The starting design was an antibody Fv modelled against a DUF960 domain-containing protein, with both chains resting on the target's strands and neighbouring loops. All structures and outcomes described here were computed, and none came from a binding measurement.

Target: MINTDMYITKGIQEHFSVPVQQVLWNIVMQREREAKKQGIKPDYLSVFHIRDTENKDEACIKLLQEEPPYSYKYRIKTKETFKKRKVYVIREDRNDIGSSYFVMLLPEEY

Starting design: VH: QVQLVESGAEVKKPGSSVKVSCKASGGTIKYVEISWVRQAPGRGLEWMGRFKSYRGKTNYAQNFPGRVTITADKSTSTVYMELRSLTSDDTAVYYCARDGDLGIFAVWGQGTMVTVSS VL: AIRMTQSPSTLSASVGDRVTITCRASQTIEEFLAWYQQKPGKAPKLLIYDMDDLQSGVPSRFSGSGSGTEFTLTISSLQPDDFATYYCQQYKRRPPPTFGQGTRLEIK

The predicted pose of the binder on its target:
């Protein structure tokens, strides 16, 4: 059975809570599943923009991909504050063993 | 912090080609996207194309049909832009820029002046 | 491609003035707009991205606003260091990115 591995950098571990990391992972995996049903392979790079909204206990998460173009906004309830944050997720395909792994990282680590 | 250093100024004759280099340091080329943007004297900025280090993919502006080739040498962390069939209208400063956040250019090379004259 | 039109082409102002530069897109670009400052002989410098987000190290007197097709860059109190040419740039996810023609801000 082939599994998809998910990794984070030290920068992600130090700056983002596990609940936020899990939300971002869920968004990536949902995009992968939905694209597969449409016969689309998502871009290897996912760019997340995370910011507080004008509403109390709410954050906006934008997922951006370039090739093919994709943009979607998510609103989540959270007591955490983000000001303005960016997170990258990279998919690496290992075609030789039929698996992929994903790395969540800060833009400065890219 | 990624830094971009370009090759030196060039003077070329019409009909020839020029190849400008852009060396990246302070980061890994594996995940770096580099765009080329030019600026004719007294004119605005014009995007020419880009190179994505993931799988070596390129995209080109349509107003340079068949004239631009962007390549990279991973061993030296250098991206090259070659412009062929030069005319005097190609006299410009050629910038490389790191293409972050899908088209935002936060880091630029110092620019390479290319002068095309007979 | 999405055309970006800036106005005015040239703007004369004095230190301390409040200055506004406008950028209009030929079709909606949502918030995918950046502003750059360029001084003679230098590469452009990113000031603002995503319409209203300041790049690190940019003074708070710079601000951006707008929506959809019309965007503004505002300098609340002009300083000597701010005399330069300013460019807007769209990066809606359909390449190519395109730039406005520039606005030259000069001392009165």
């Amino acid at each position: 059975m082939i599994n998809t591995d998910m990794y984070i950098t030290k920068g992600i571990q130090e700056h983002f809570s596990v609940p936020v990391q899990q939300v971002l992972w869920n968004i990536v995996m949902q995009r992968e599943r939905e694209a597969k049903k449409q016969g689309i392979k998502p871009d290897y790079l996912s760019v997340f923009h995370i910011r507080d909204t004008e509403n109390k206990d709410e954050a906006c998460i934008k997922l951006l991909q370039e090739e093919p173009p994709y943009s979607y906004k998510y609103r989540i309830k959270t007591k955490e504050t983000f000001k303005k944050r960016k997170v990258y997720v990279i998919r690496e395909d290992r075609n030789d063993i039929g698996s992929s792994y994903f790395v969540m990282l800060l833009p400065e680590e890219y | 912090q990624v830094q971009l250093v370009e090759s030196g100024a060039e003077v070329k004759k019409p009909g020839s080609s020029v190849k400008v280099s852009c060396k990246a340091s302070g980061g890994t080329i594996k995940y770096v996207e580099i765009s080329w943007v030019r600026q004719a004297p007294g004119r605005g900025l014009e995007w020419m194309g880009r190179f994505k280090s993931y799988r070596g993919k390129t995209n080109y502006a349509q107003n340079f049909p068949g004239r631009v080739t962007i390549t990279a040498d991973k061993s030296t962390s250098t991206v090259y832009m070659e412009l062929r069939s030069l005319t005097s209208d190609d006299t410009a400063v050629y910038y490389c820029a790191r293409d972050g956040d899908l088209g935002i250019f936060a880091v630029w090379g110092q620019g390479t002046m290319v002068t095309v004259s007979s | 491609a999405i055309r970006m039109t800036q106005s005015p082409s040239t703007l004369s102002a004095s230190v301390g003035d409040r200055v506004t530069i406008t950028c209009r897109a030929s079709q909606t670009i949502e918030e995918f707009l950046a502003w750059y400052q360029q001084k003679p002989g230098k590469a452009p410098k990113l000031l603002i991205y995503d319409m209203d987000d300041l790049q690190s190290g940019v003074p708070s007197r710079f601000s951006g606003s707008g929506s959809g097709t019309e965007f503004t860059l505002t300098i609340s109190s002009l300083q000597p260091d701010d005399f330069a040419t300013y460019y807007c740039q769209q990066y809606k996810r359909r390449p190519p990115p395109t730039f406005g023609q520039g606005t030259r801000l000069e001392i009165k």

Residues are numbered sequentially along each chain; H: and L: mark the antibody's heavy and light chains, and target residues have no prefix. H:Tyr31 lay against Ile90 and Tyr110, while basic residues of CDR-H2 paired with Glu66, Glu67 and Asp93. H:Leu102 and L:Phe32 met Leu64, and acidic residues on both chains engaged Lys62, Lys84 and Lys86. Each variant was compared with the baseline, the best design up to that point.

Variant 1, H:Glu33→Lys with H:Arg55→Tyr, was predicted to stabilize the complex and became the baseline. The glutamate in CDR-H1 had only grazed the target, whereas lysine took over a salt bridge to Glu66 from H:Lys52. In CDR-H2, tyrosine gave up the arginine's bridge to Asp93 but lay against Asp43 and Tyr44, hydrogen bonding to the former and to the backbone of the latter. Either replacement could account for the gain.

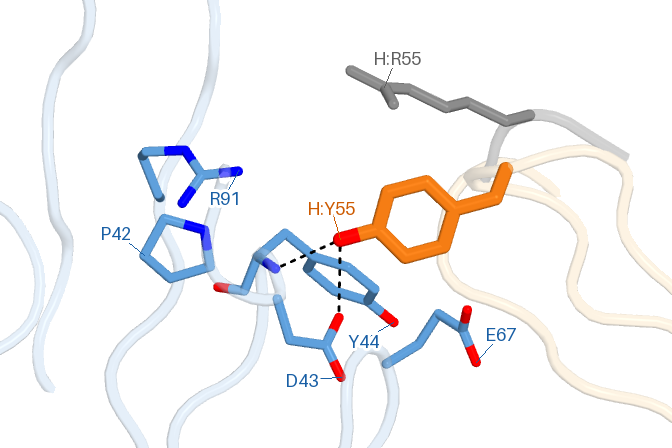
H:Arg55→Tyr near Pro42, Asp43, Tyr44, Glu67 and Arg91, with the old side chain gray, the new one orange and the target blue. Only one of the repeated predictions is pictured each time, with dashes for its possible hydrogen bonds; the text goes by what most predictions agree on, which may be fewer bonds.

Variant 2, H:Tyr31→Ile with L:Asp50→Leu, scored below the baseline. The tyrosine had contacted Tyr44, Ile90 and Tyr110 and hydrogen bonded to Glu92; isoleucine, shorter and lacking a hydroxyl, held no lasting contact. Leucine in CDR-L2 reached His49 but forfeited the aspartate's salt bridge to Lys86 and its backbone hydrogen bond to Lys84.

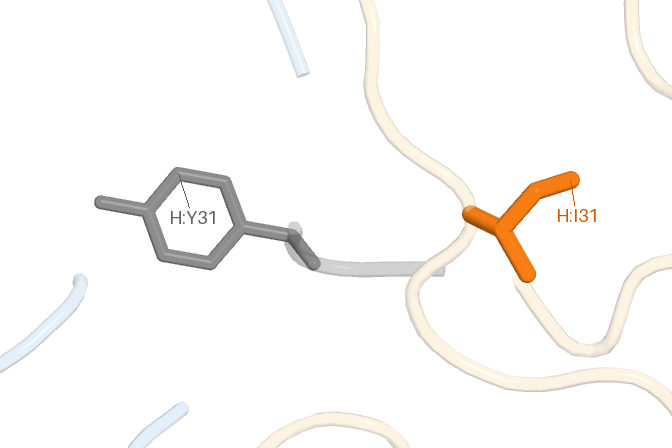
H:Tyr31→Ile, with no target residue near enough to draw.

Variant 3, H:Tyr31→Ile with L:Asp50→Gln, was disfavored by the calculation. Isoleucine again lost the tyrosine's contacts, and the neutral glutamine left Lys86 to brush Lys62, Leu64 and Ser71. The antibody shifted, making new contacts elsewhere but losing the hydrogen bonds of H:Tyr55.

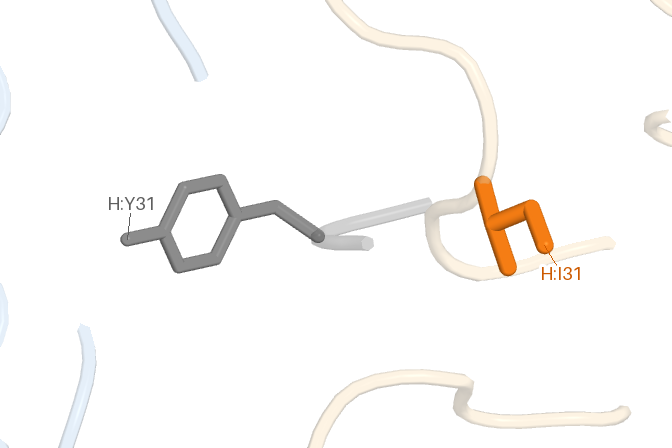
H:Tyr31→Ile in variant 3, where no target residue is within drawing range.

Variant 4, H:Lys57→Ala with H:Leu102→Asn, ranked about level with the baseline and was not retained. Neither residue at position 57 engaged the target steadily. In CDR-H3, asparagine only skimmed Val47 and Glu66, where leucine had rested against Leu64 and Glu66. The leucine's packing therefore appeared dispensable in this setting.

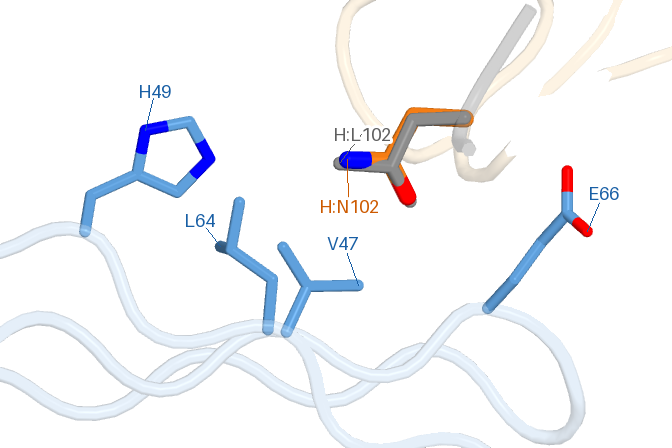
H:Leu102→Asn beside Val47, His49, Leu64 and Glu66.

Variant 5, combining H:Lys30→Arg, H:Tyr55→Lys and H:Asp101→Pro, was expected to be a weaker binder. Arginine preserved the salt bridge to Glu92, but lysine at position 55 abandoned Asp43 and Tyr44 for marginal contact with Asp93 and Asn95. Proline in CDR-H3 lost the aspartate's bridge to Lys86 and hydrogen bond to Tyr88, while fitting against Leu45, Val47 and Tyr88.

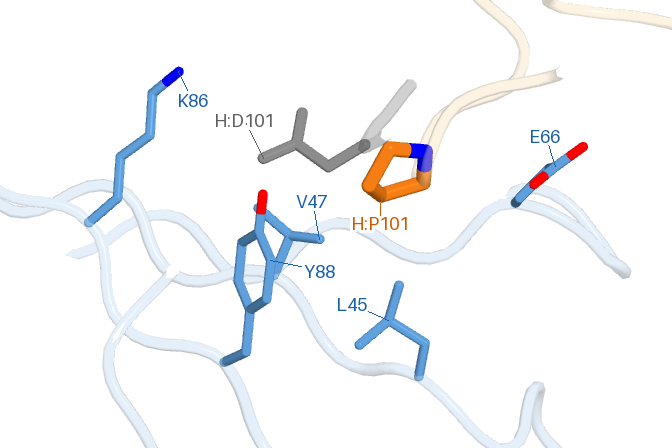
H:Asp101→Pro among Leu45, Val47, Glu66, Lys86 and Tyr88.

Variant 6, H:Tyr55→Val with L:Asp50→Gly, ranked worse. Valine scarcely reached Tyr44 and could not reproduce the tyrosine's hydrogen bonds. Glycine removed the charge facing Lys86 and made no persistent contact, so both sites plausibly contributed.

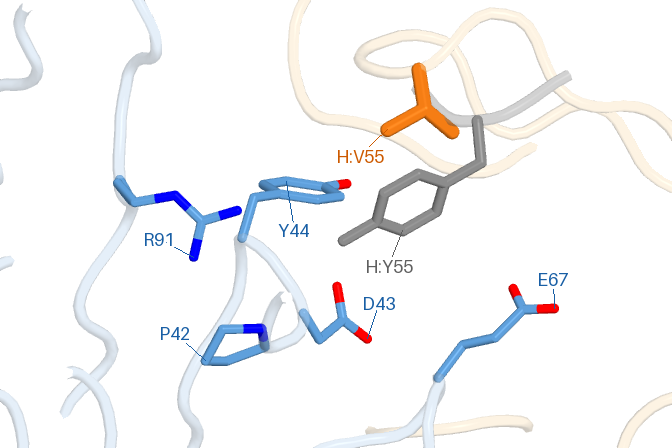
H:Tyr55→Val near Pro42, Asp43, Tyr44, Glu67 and Arg91.

Variant 7, H:Tyr31→Leu with L:Glu31→Ser, was predicted to destabilize the complex. Leucine lost the tyrosine's contacts, as isoleucine had, suggesting that hydrophobicity alone was insufficient there. The CDR-L1 glutamate had hydrogen bonded to His49 and paired with Arg51 and Lys62, a basic patch that the short, neutral serine hardly reached.

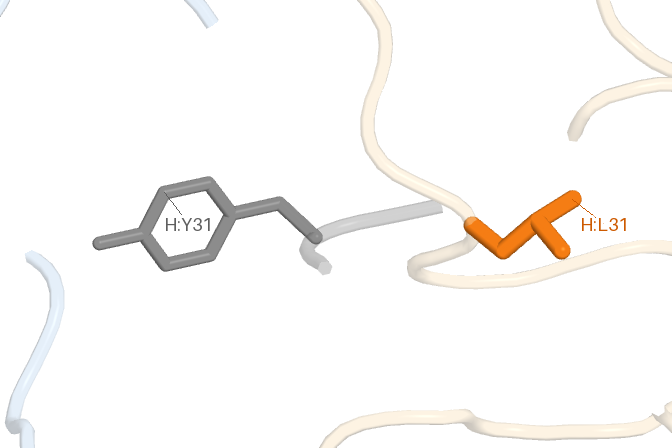
H:Tyr31→Leu, with the target too distant to be drawn.

Variant 8, H:Asp101→Pro with L:Lys92→Thr, scored above the baseline and replaced it. Proline settled against Leu45, Tyr88 and Tyr110, a largely hydrophobic surface suited to its ring. Its bridge-forming predecessor was perhaps not missed because L:Asp53 now paired with Lys86 alongside L:Asp50. Position 92 had no stable contact before or after. Proline's presence here suggested that the loss in variant 5 arose from the accompanying replacements, most plausibly that of H:Tyr55.

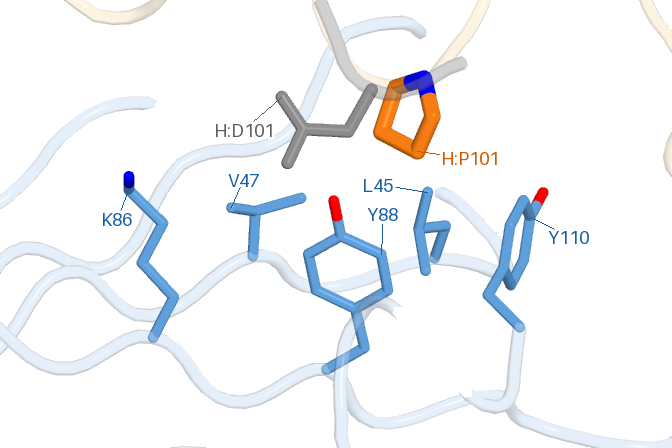
H:Asp101→Pro with Leu45, Val47, Lys86, Tyr88 and Tyr110.

Variant 9, H:Tyr55→Lys with L:Asp53→Thr, was disfavored. Lysine kept none of the tyrosine's contacts with Asp43, Tyr44 and Glu67, despite the acidic surroundings. Threonine in CDR-L2 offered a hydrogen bond to Lys84 in place of salt bridges to Lys84 and Lys86, probably a poorer match for those charges.

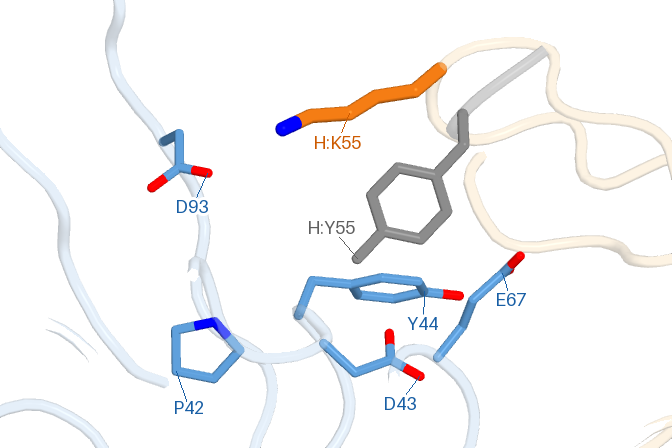
H:Tyr55→Lys near Pro42, Asp43, Tyr44, Glu67 and Asp93.

Variant 10, L:Phe32→Val with L:Asp52→Leu, scored far below the baseline. Valine was apparently too short to reach Leu64 as the CDR-L1 phenylalanine had, and leucine could not sustain the aspartate's bridge to Lys84. Neighbouring contacts also lapsed, including the hydrogen bond from L:Glu31 to His49.

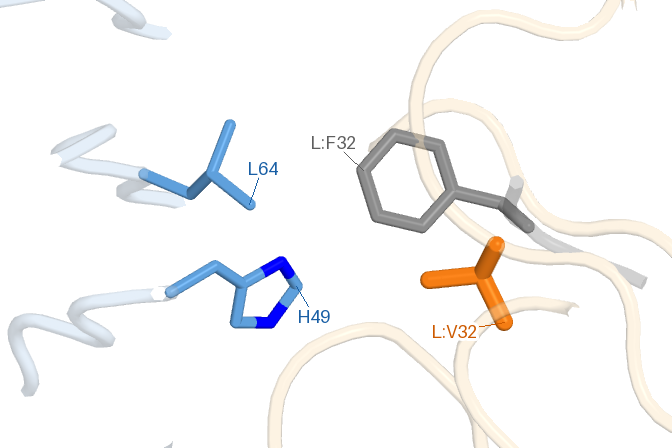
L:Phe32→Val beside His49 and Leu64.

Variant 11, comprising H:Tyr31→Asn, H:Tyr55→Asp and L:Phe32→Ile, was expected to be a much weaker binder. Asparagine still met Tyr44 but lost Ile90 and Glu92. Aspartate, possibly repelled by Asp43 and Glu67, kept none of the tyrosine's contacts, and isoleucine failed to hold Leu64. Aromatic contacts were thus removed from both chains at once.

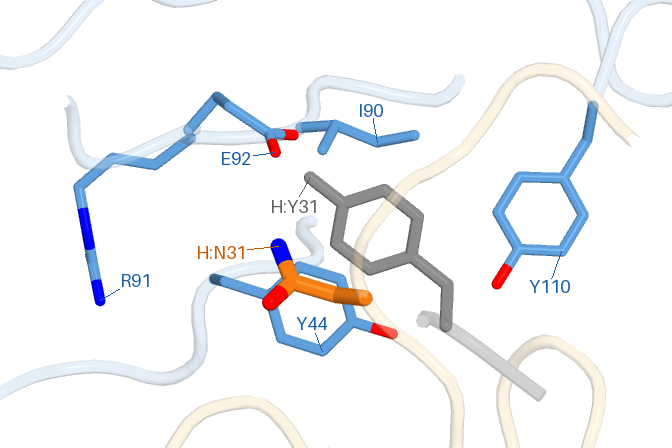
H:Tyr31→Asn with Tyr44, Ile90, Arg91, Glu92 and Tyr110.

Variant 12, with H:Tyr55→Ile, H:Leu102→Asn and L:Asp53→Trp, ranked far worse. Isoleucine lost the bonds to Asp43 and Tyr44 and merely brushed Glu67, while asparagine loosened the contact with Val47 and Leu64. Tryptophan lay against Lys84 but could form no salt bridges. Because H:Asn102 had been tolerated in variant 4, the other replacements were the likelier causes.

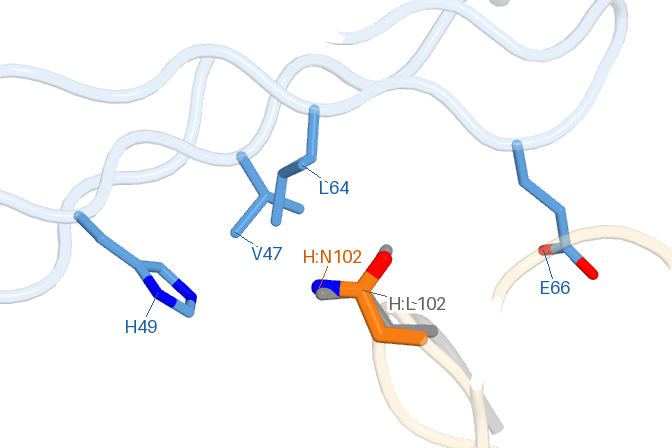
H:Leu102→Asn in variant 12, near Val47, His49, Leu64 and Glu66.

Variant 13, joining H:Tyr31→Ser, H:Tyr54→Leu and H:Arg98→Val, was strongly disfavored by the calculation. Serine lost Ile90 and Glu92 and only grazed Tyr44. Leucine stayed against Tyr44 without the hydrogen bond to Asp93, and valine lost the arginine's faint contact with Tyr110. The largest loss of contact was at position 31, although its share of the decline could not be separated.

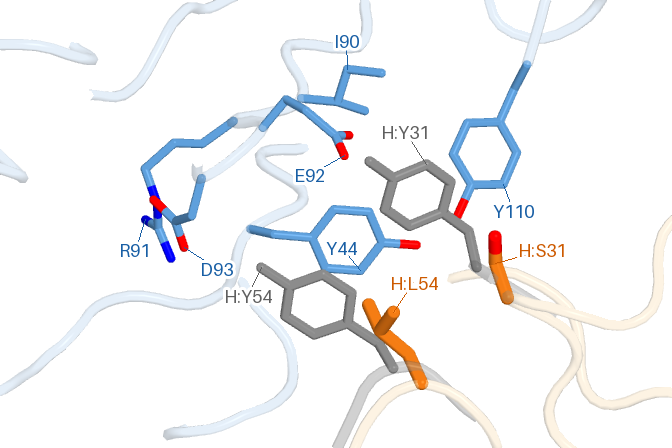
H:Tyr31→Ser and H:Tyr54→Leu with Tyr44, Ile90, Arg91, Glu92, Asp93 and Tyr110.

Variant 14, H:Tyr54→Phe with L:Phe32→Ser, was predicted to destabilize the complex. Phenylalanine remained against Tyr44 but lacked the hydroxyl to bond with Asp93. Serine left Leu64, and L:Glu31 exchanged its bonds to His49 and Lys62 for a bridge to Arg51. Every replacement of L:Phe32 had cost the bond to His49, suggesting that the ring also positioned its neighbour.

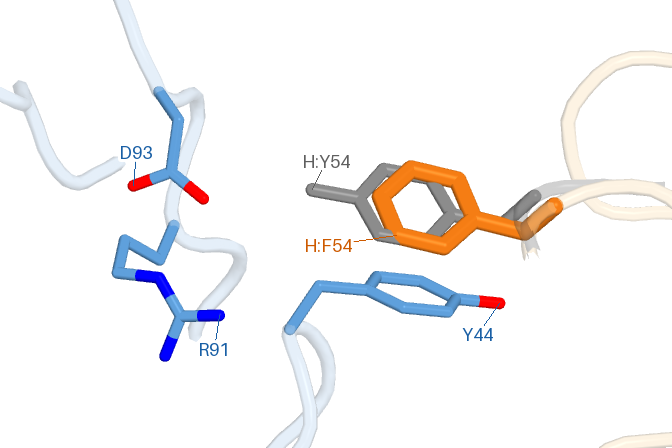
H:Tyr54→Phe near Tyr44, Arg91 and Asp93.

Variant 15, combining H:Gly100→Glu, H:Ile104→Trp and L:Arg94→Leu, scored far above the baseline and was adopted. In CDR-H3, position 100 remained without steady contact, and tryptophan just reached Tyr88, where isoleucine had not engaged the target. Leucine in CDR-L3 rested against Pro69 as arginine had, while H:Tyr31 lost contact with Ile90. These contacts did not explain so large a gain; altered loop shape or charge may have contributed.

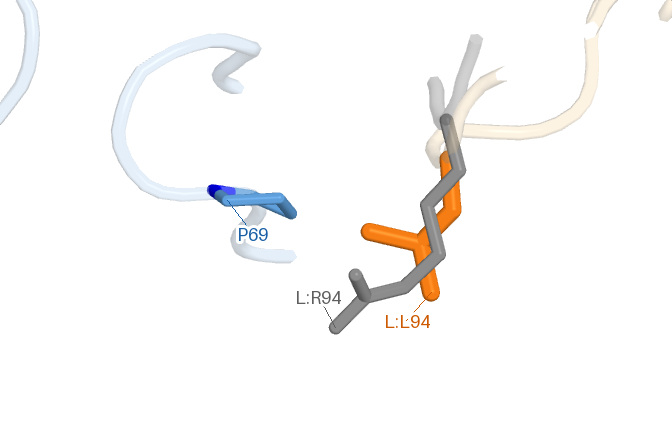
L:Arg94→Leu beside Pro69.

Variant 15 was the best design overall, ranking far better than the start with a confidently predicted interface. It carried H:Lys33, H:Tyr55, H:Glu100, H:Pro101, H:Trp104, L:Thr92 and L:Leu94.

Final design: VH: QVQLVESGAEVKKPGSSVKVSCKASGGTIKYVKISWVRQAPGRGLEWMGRFKSYYGKTNYAQNFPGRVTITADKSTSTVYMELRSLTSDDTAVYYCARDEPLGWFAVWGQGTMVTVSS VL: AIRMTQSPSTLSASVGDRVTITCRASQTIEEFLAWYQQKPGKAPKLLIYDMDDLQSGVPSRFSGSGSGTEFTLTISSLQPDDFATYYCQQYTRLPPPTFGQGTRLEIK

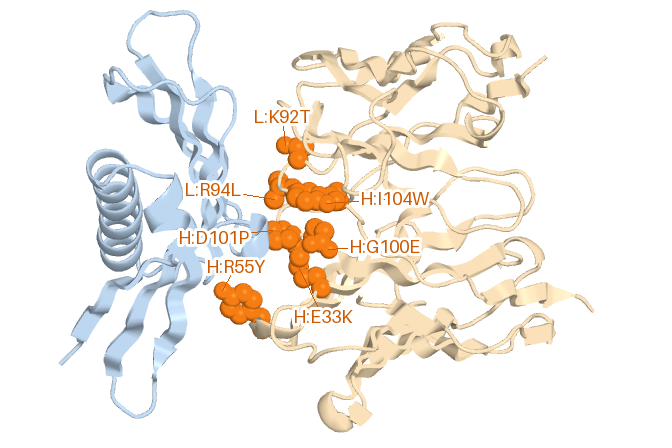
The final complex, with the target pale blue, the binder pale orange and side chains differing from the start as orange spheres.

Although no replacement was tested alone, the predictions favored aromatic anchors surrounded by complementary charges. Tyrosines at H:31 and H:55 flanked Tyr44 and hydrogen bonded to Glu92 and Asp43, respectively, with H:Tyr54 alongside and L:Phe32 covering Leu64. Lysines at H:30, H:33 and H:52 suited Glu92, Glu66 and Glu67. Acidic side chains at L:30 and L:31 matched the patch around Arg51 and Lys62, and those at L:50, L:52 and L:53 matched Lys84 and Lys86. The higher-ranking designs also placed proline at H:101 against Leu45, Tyr88 and Tyr110, and the best combined H:Glu100, H:Trp104 and L:Leu94. The calculations argued against replacing the aromatic anchors with aliphatic, small polar or charged residues, and against neutralizing the light-chain acids that faced the target's basic side chains.